User: The target is a DUF3800 domain-containing protein from the Rhizobium/Agrobacterium group.

Target sequence: MSNALVLLDESGDLGWQLNLPYRQGGSSRYFTVGAIVGINDNHRVPGKVVKALKKEFDWTSNNEKKWIGIGSGVRRSFAHRAVKMVKENPRVHLLVAVIDKQKVPKHIQGHFHLFYSWMASSLIGPTVRHLRQVSICPDELNAGLGYDVLIESILRKDLWFHMRSQTEVSRIIRSKPLEDGLAFCDYLAGTFQSHFEDGDSEAYNILKDHVYLHMPWS

Starting minibinder: MEKELGEILDFLIKAAFEVFEDEKVFDELTKLLMKKPKSREEFLENWIKIAVFLIKAFEQSKDKKDKEKYEELKKKFGGSKIFKKLEKLKN

This is the structural model for those sequences.
Amino acid sequence: MSNALVLLDESGDLGWQLNLPYRQGGSSRYFTVGAIVGINDNHRVPGKVVKALKKEFDWTSNNEKKWIGIGSGVRRSFAHRAVKMVKENPRVHLLVAVIDKQKVPKHIQGHFHLFYSWMASSLIGPTVRHLRQVSICPDELNAGLGYDVLIESILRKDLWFHMRSQTEVSRIIRSKPLEDGLAFCDYLAGTFQSHFEDGDSEAYNILKDHVYLHMPWS
Amino acid sequence: MEKELGEILDFLIKAAFEVFEDEKVFDELTKLLMKKPKSREEFLENWIKIAVFLIKAFEQSKDKKDKEKYEELKKKFGGSKIFKKLEKLKN
């Protein structure tokens, strides 16, 4: 039996100012959770994509670059490198949930952290259900809000109750050795967020057929 | 047993996200999910508590949409041994 590491990140905001233009007092219309699953040693493979981008574009290693801060050429190269990576590494899975916030009922907007954590857990479960153990590195937003346990708790319920799996679920904190893998998750989430939010689809069109995408209410 | 409990829980939680306007349901769900169980037994007890809480919340609601979800729940799971046990526990 194998182990896995799951890295998570999100794109979009938790704001509900949907009557104003996005970035002009308004909130994002979409919220995206990106997840990578690396079975055994393969959890390090997505980080190598980010290292290759840093080398290709001559980045300094002292500055972390988020999706919003990288240009179209970098985004295109990321998408091509991500496709090559998943084709060469079948034990790495790219999973994305995109939530249209305009479809979210008003009564759960104050508890959206619970809803998107539920979506993230349902996204991960099928990929890890046959493993001995899975470790979850929670998304930056849930970790910052103090809700870092939610995905772990919900995933354990799904595995034990639905999948008859005794896969052990644990949580790890975001840390320096995971930085490049987490940057990959940021770029994965950003790829899909940019497509749905902004109509910026070049990276999305390159990558989409190699990512499992779930969209509630679509 | 656990599979059918999971199906009941998924129905209840999805229904809550869709129609239930009483935010206390989501406060309680968050509170219970933040607990780390010490054993498989405590894990099961916690999720049974959640199921009972949600069934009771839907049954007692005055909202038409919540009542419709409760009737749908009974139609789908009314023959279930686990559901009958949960119904007894809510009283």

All structures and binding effects here are predictions, as none of these binders has been made or tested.

For the L9F, D10R, F43Y mutant, which way does binding move, if at all?

Model: Predicted binding deteriorates sharply. In binder helix 1, Phe9 trades the target's Lys157 and Phe161 for Trp118, and Arg10 forms a salt bridge with target Asp158 instead of Lys157. In helix 3, Tyr43 adds a hydrogen bond to target Arg156. Binder Leu5 also loses Phe161, so poorer packing around that ring may contribute, but no single mutation can be blamed.

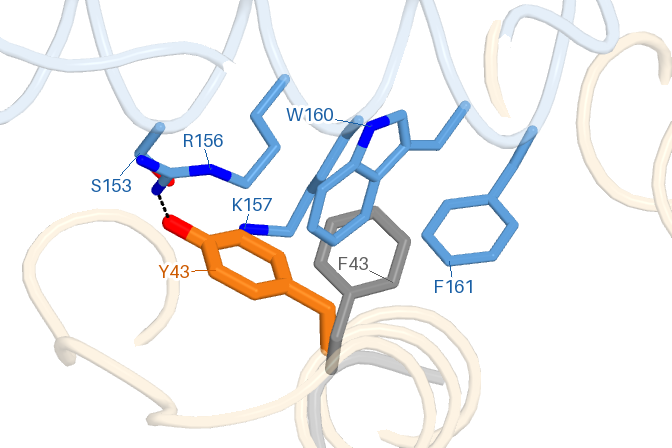
F43Y beside target Arg156, Lys157, Trp160 and Phe161, with the old side chain gray, the new one orange and target residues blue. Throughout, dashed lines are the polar contacts of just the one model drawn; some don't hold up in repeat predictions, and the text doesn't count them.

User: Rank K3H, E23D, L44Y against the starting design: which binds more strongly?

Model: The mutant is predicted to be stronger and becomes the working design. Binder His3 keeps a backbone hydrogen bond with target Phe161, adds one to the backbone of His162 and rests against Arg164. In helix 2, the shorter Asp23 gains a hydrogen bond to target His111. In helix 3, Tyr44 meets target Phe161 as leucine did. The added hydrogen bonds may help, though the mutations share the credit.

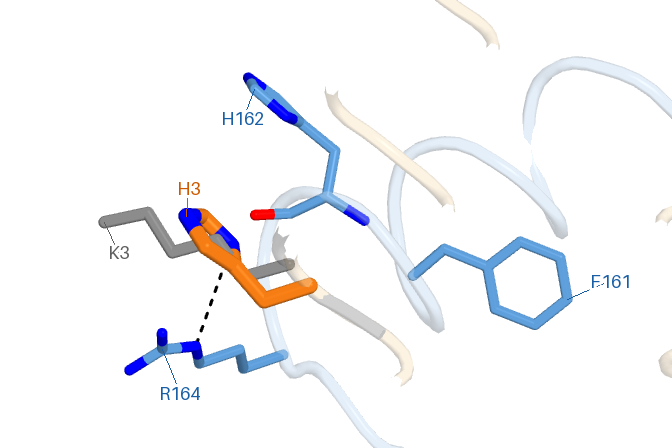
K3H with target Phe161, His162 and Arg164.

User: Does F26I strengthen or weaken the complex?

Model: It greatly weakens the modelled complex. Phe26, in binder helix 2, lies against the target's His107, Ile108, His111 and Leu114, whereas isoleucine reaches only His111. Hydrogen bonds from binder His3 and Thr30 also disappear. The smaller, branched side chain probably cannot cover this patch as a flat ring does.

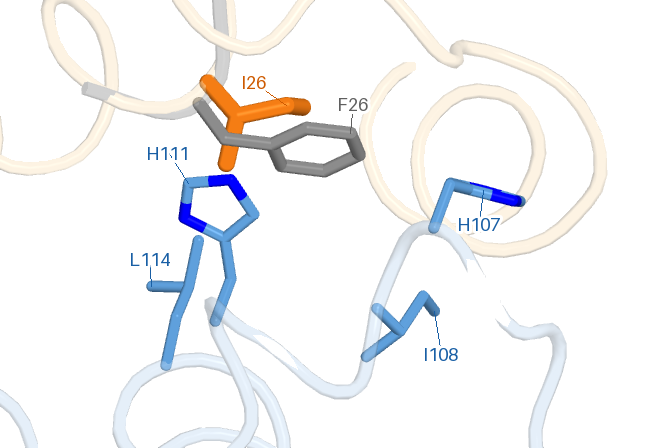
F26I with target His107, Ile108, His111 and Leu114.

User: Do H3E, F26W and W47K together undermine what the working design does well?

Model: Yes, they severely undermine predicted binding. Binder Glu3 exchanges its hydrogen bonds for a salt bridge with target Arg164, the bulkier Trp26 loses target His107, and Lys47 in helix 3 loses target Ile154. Putting a charge in place of a large ring plausibly costs hydrophobic packing, but the effects cannot be separated.

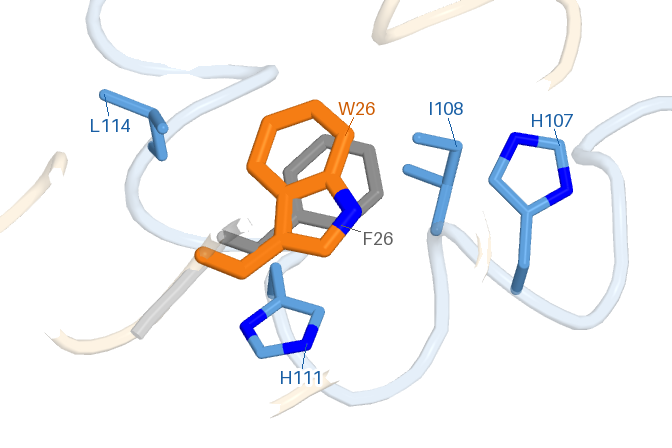
F26W with target His107, Ile108, His111 and Leu114.

User: How does L33V look for binding?

Model: Promising: computed binding improves, and Val33 joins the working design. Like leucine, this helix 2 residue touches target Leu150 and Ile154 and makes a backbone hydrogen bond to Ser153. Target Leu114 now meets binder Leu29 instead of Phe26, while binder Thr30 loses its hydrogen bond to target His113. The smaller side chain may let the helix settle differently, though the contacts do not clearly explain the gain.

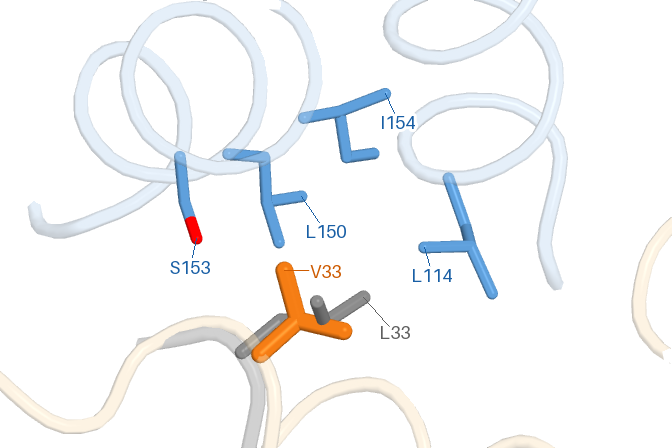
L33V among target Leu114, Leu150, Ser153 and Ile154.

User: Is binding preserved in the I13F mutant?

Model: It is predicted to be preserved and improved, so Phe13 is carried forward. Both side chains extend from binder helix 1 to target Trp118. With no new partner involved, the likely explanation is that an aromatic ring covers the broad tryptophan surface better.

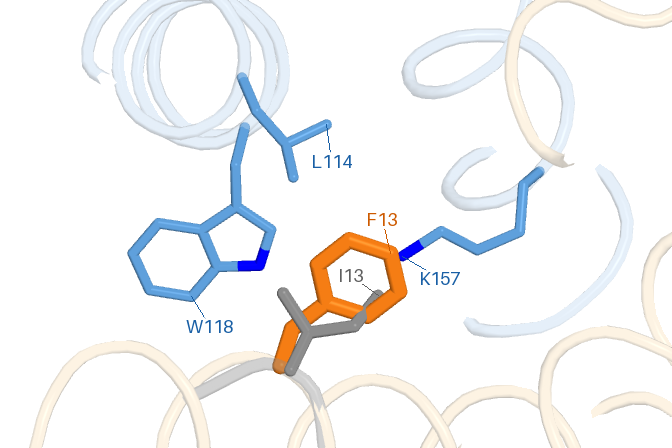
I13F near target Leu114, Trp118 and Lys157.

User: For D23Y, R40E, Y44M, what is the direction of any change?

Model: Steeply downward, in the prediction. Binder Tyr23 loses the hydrogen bond to target His111 and only grazes it. In helix 3, Glu40 and Met44 still meet target Trp160 and Phe161, respectively. The lost bond, the charge reversal or the missing ring could each outweigh the contacts gained along binder helix 1.

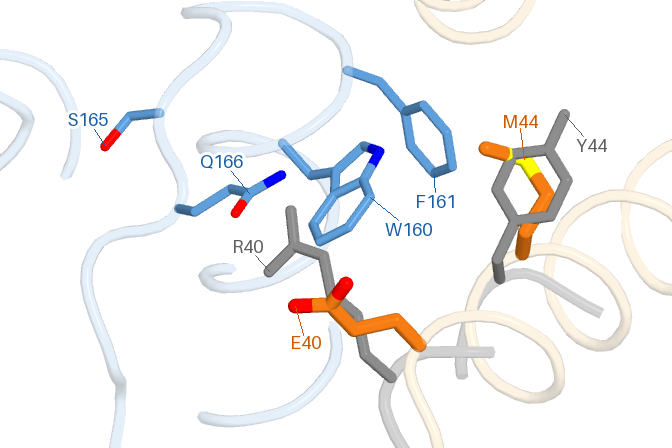
R40E and Y44M near target Trp160 and Phe161.

User: Which binds more strongly, the E7R, D27Q, W47F mutant or the working design?

Model: Neither; their predicted binding is about equal, so the working design stays. Binder positions 7 and 27 remain at the fringes of target His162 and His111. Phe47 keeps target Lys157 and Phe161 but gives up Ile154, which binder Phe13 picks up. A smaller ring seems adequate in this combination.

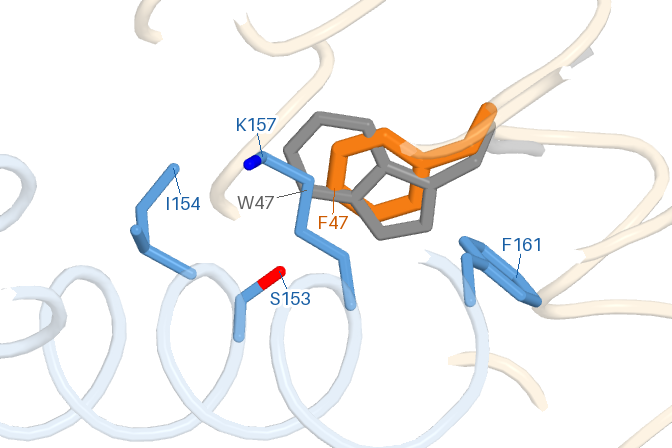
W47F with target Ser153, Ile154, Lys157 and Phe161.

User: Do E7I, E21Y and F43L strengthen or weaken the complex?

Model: They are expected to weaken it. Binder Ile7 still has little contact with target His162, and Tyr21, in a loop, meets target His107 as glutamate did. Leu43 retains target Arg156, Trp160 and Phe161 but loses Lys157. That makes removal of the ring a suspect, although no mutant isolates it.

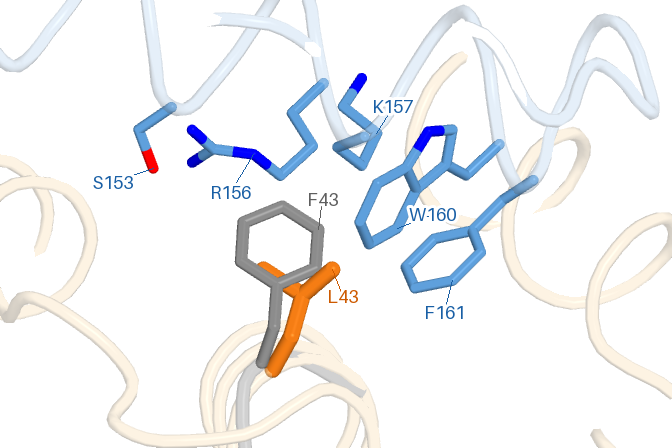
F43L with target Arg156, Lys157, Trp160 and Phe161.

User: Does D27K undermine the working design?

Model: No, it keeps pace in predicted binding, though it is not adopted. Either side chain on binder helix 2 merely brushes target His111, which probably explains why reversing the charge matters so little.

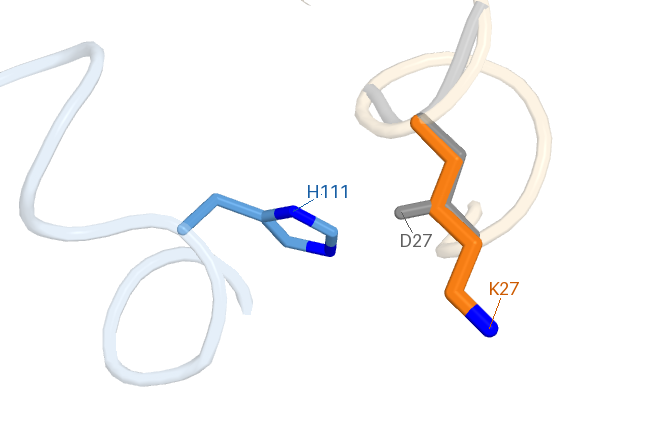
D27K beside target His111.

User: How does E18K look for binding?

Model: Unremarkable, with computed binding about the same, so Glu18 stays. This helix 1 position is almost out of reach of target His107 before and after, and neither charge finds a partner on the target.

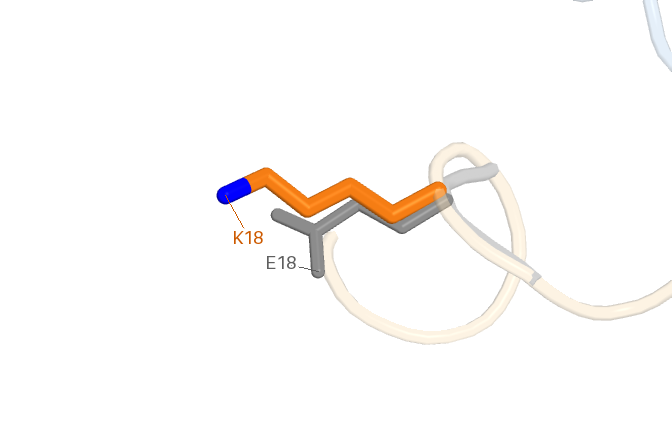
E18K, with no target residue near enough to draw.

User: Is binding preserved with W47Y?

Model: Yes, predicted binding is essentially preserved, and the working design keeps Trp47. Tyrosine holds on to target Lys157 and Phe161, loses Ile154 and adds a hydrogen bond to Ser153. As with phenylalanine, the ring appears to supply enough packing, and the new bond brings no evident net gain.

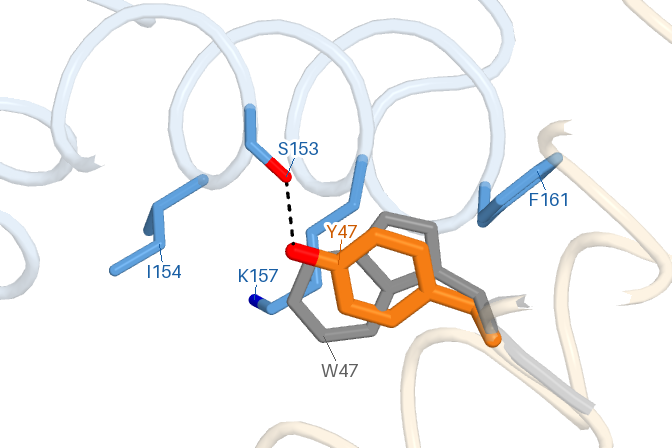
W47Y with target Ser153, Ile154, Lys157 and Phe161.

User: Does E2S shift binding in either direction?

Model: No real shift is predicted, and Glu2 remains. At the start of binder helix 1, glutamate leans on target Phe161, while the shorter serine only skims Trp160 and Phe161. That contact seems dispensable.

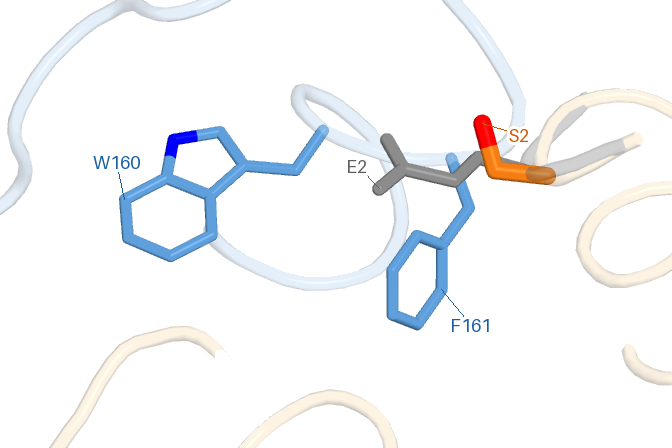
E2S near target Trp160 and Phe161.

User: How does W47D rank against the working design?

Model: The working design is predicted to bind more strongly. Binder Asp47 still touches target Lys157 and Phe161 but loses Ile154. Phenylalanine and tyrosine lose it too without penalty, so the likelier problem is placing a small, charged group where a ring covers nonpolar surface.

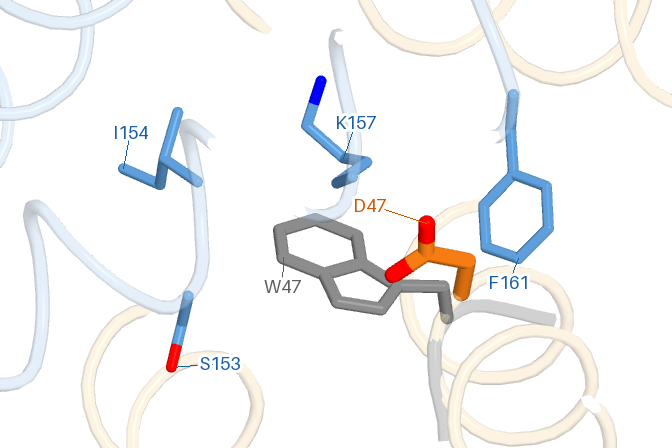
W47D with target Ser153, Ile154, Lys157 and Phe161.

User: Do E2R, L5V and F20L strengthen or weaken the complex?

Model: They do neither in the prediction and are not kept. Binder Arg2 and Val5 maintain contact with target Phe161, and loop residue 20 stays marginal to target His107. Elsewhere, binder Arg40 gains a salt bridge with target Glu168, without apparent overall benefit.

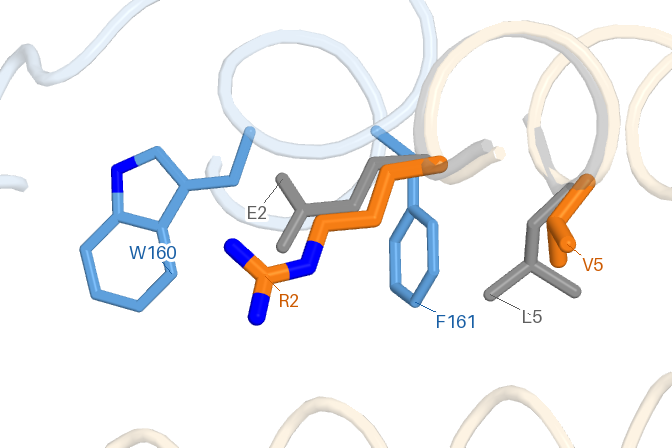
E2R and L5V near target Trp160 and Phe161.

User: Which design comes out best overall?

Model: The one carrying K3H, I13F, E23D, L33V and L44Y. It is predicted to bind far better than the starting design, and its interface is modelled with confidence.

Final sequence: MEHELGEILDFLFKAAFEVFEDDKVFDELTKLVMKKPKSREEFYENWIKIAVFLIKAFEQSKDKKDKEKYEELKKKFGGSKIFKKLEKLKN

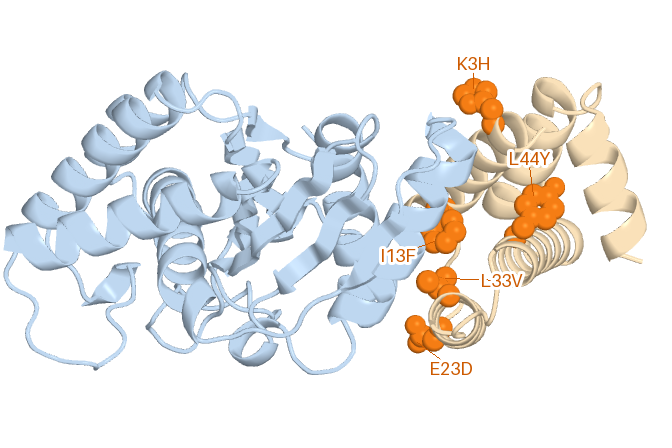
The whole final complex, with the target pale blue, the binder pale orange and side chains that differ from the start as orange spheres.

User: What does this target want from a binder?

Model: The predictions favor aromatic rings over its hydrophobic patches: binder Phe13 on target Trp118, Phe26 against target His107, Ile108 and His111, and a ring at 47 beside target Lys157 and Phe161. Binder Phe43 probably belongs in this group, though it changes only alongside other mutations. Binder Phe17 also looks central, spanning target Ile108, Leu114, Phe115 and Trp118, but is never varied. Bigger is not always better, as valine is preferred to leucine at binder position 33, facing target Leu150 and Ile154.

Around that core, the predictions favor binder His3 and Asp23, which hydrogen-bond to target His162 and His111, together with Tyr44 on target Phe161, but support them only as a set. Binder positions 2, 18 and 27 tolerate the polar substitutions tried. The clearest things to avoid are isoleucine at 26 and aspartate at 47, each of which removes a well-placed ring and lowers predicted binding on its own.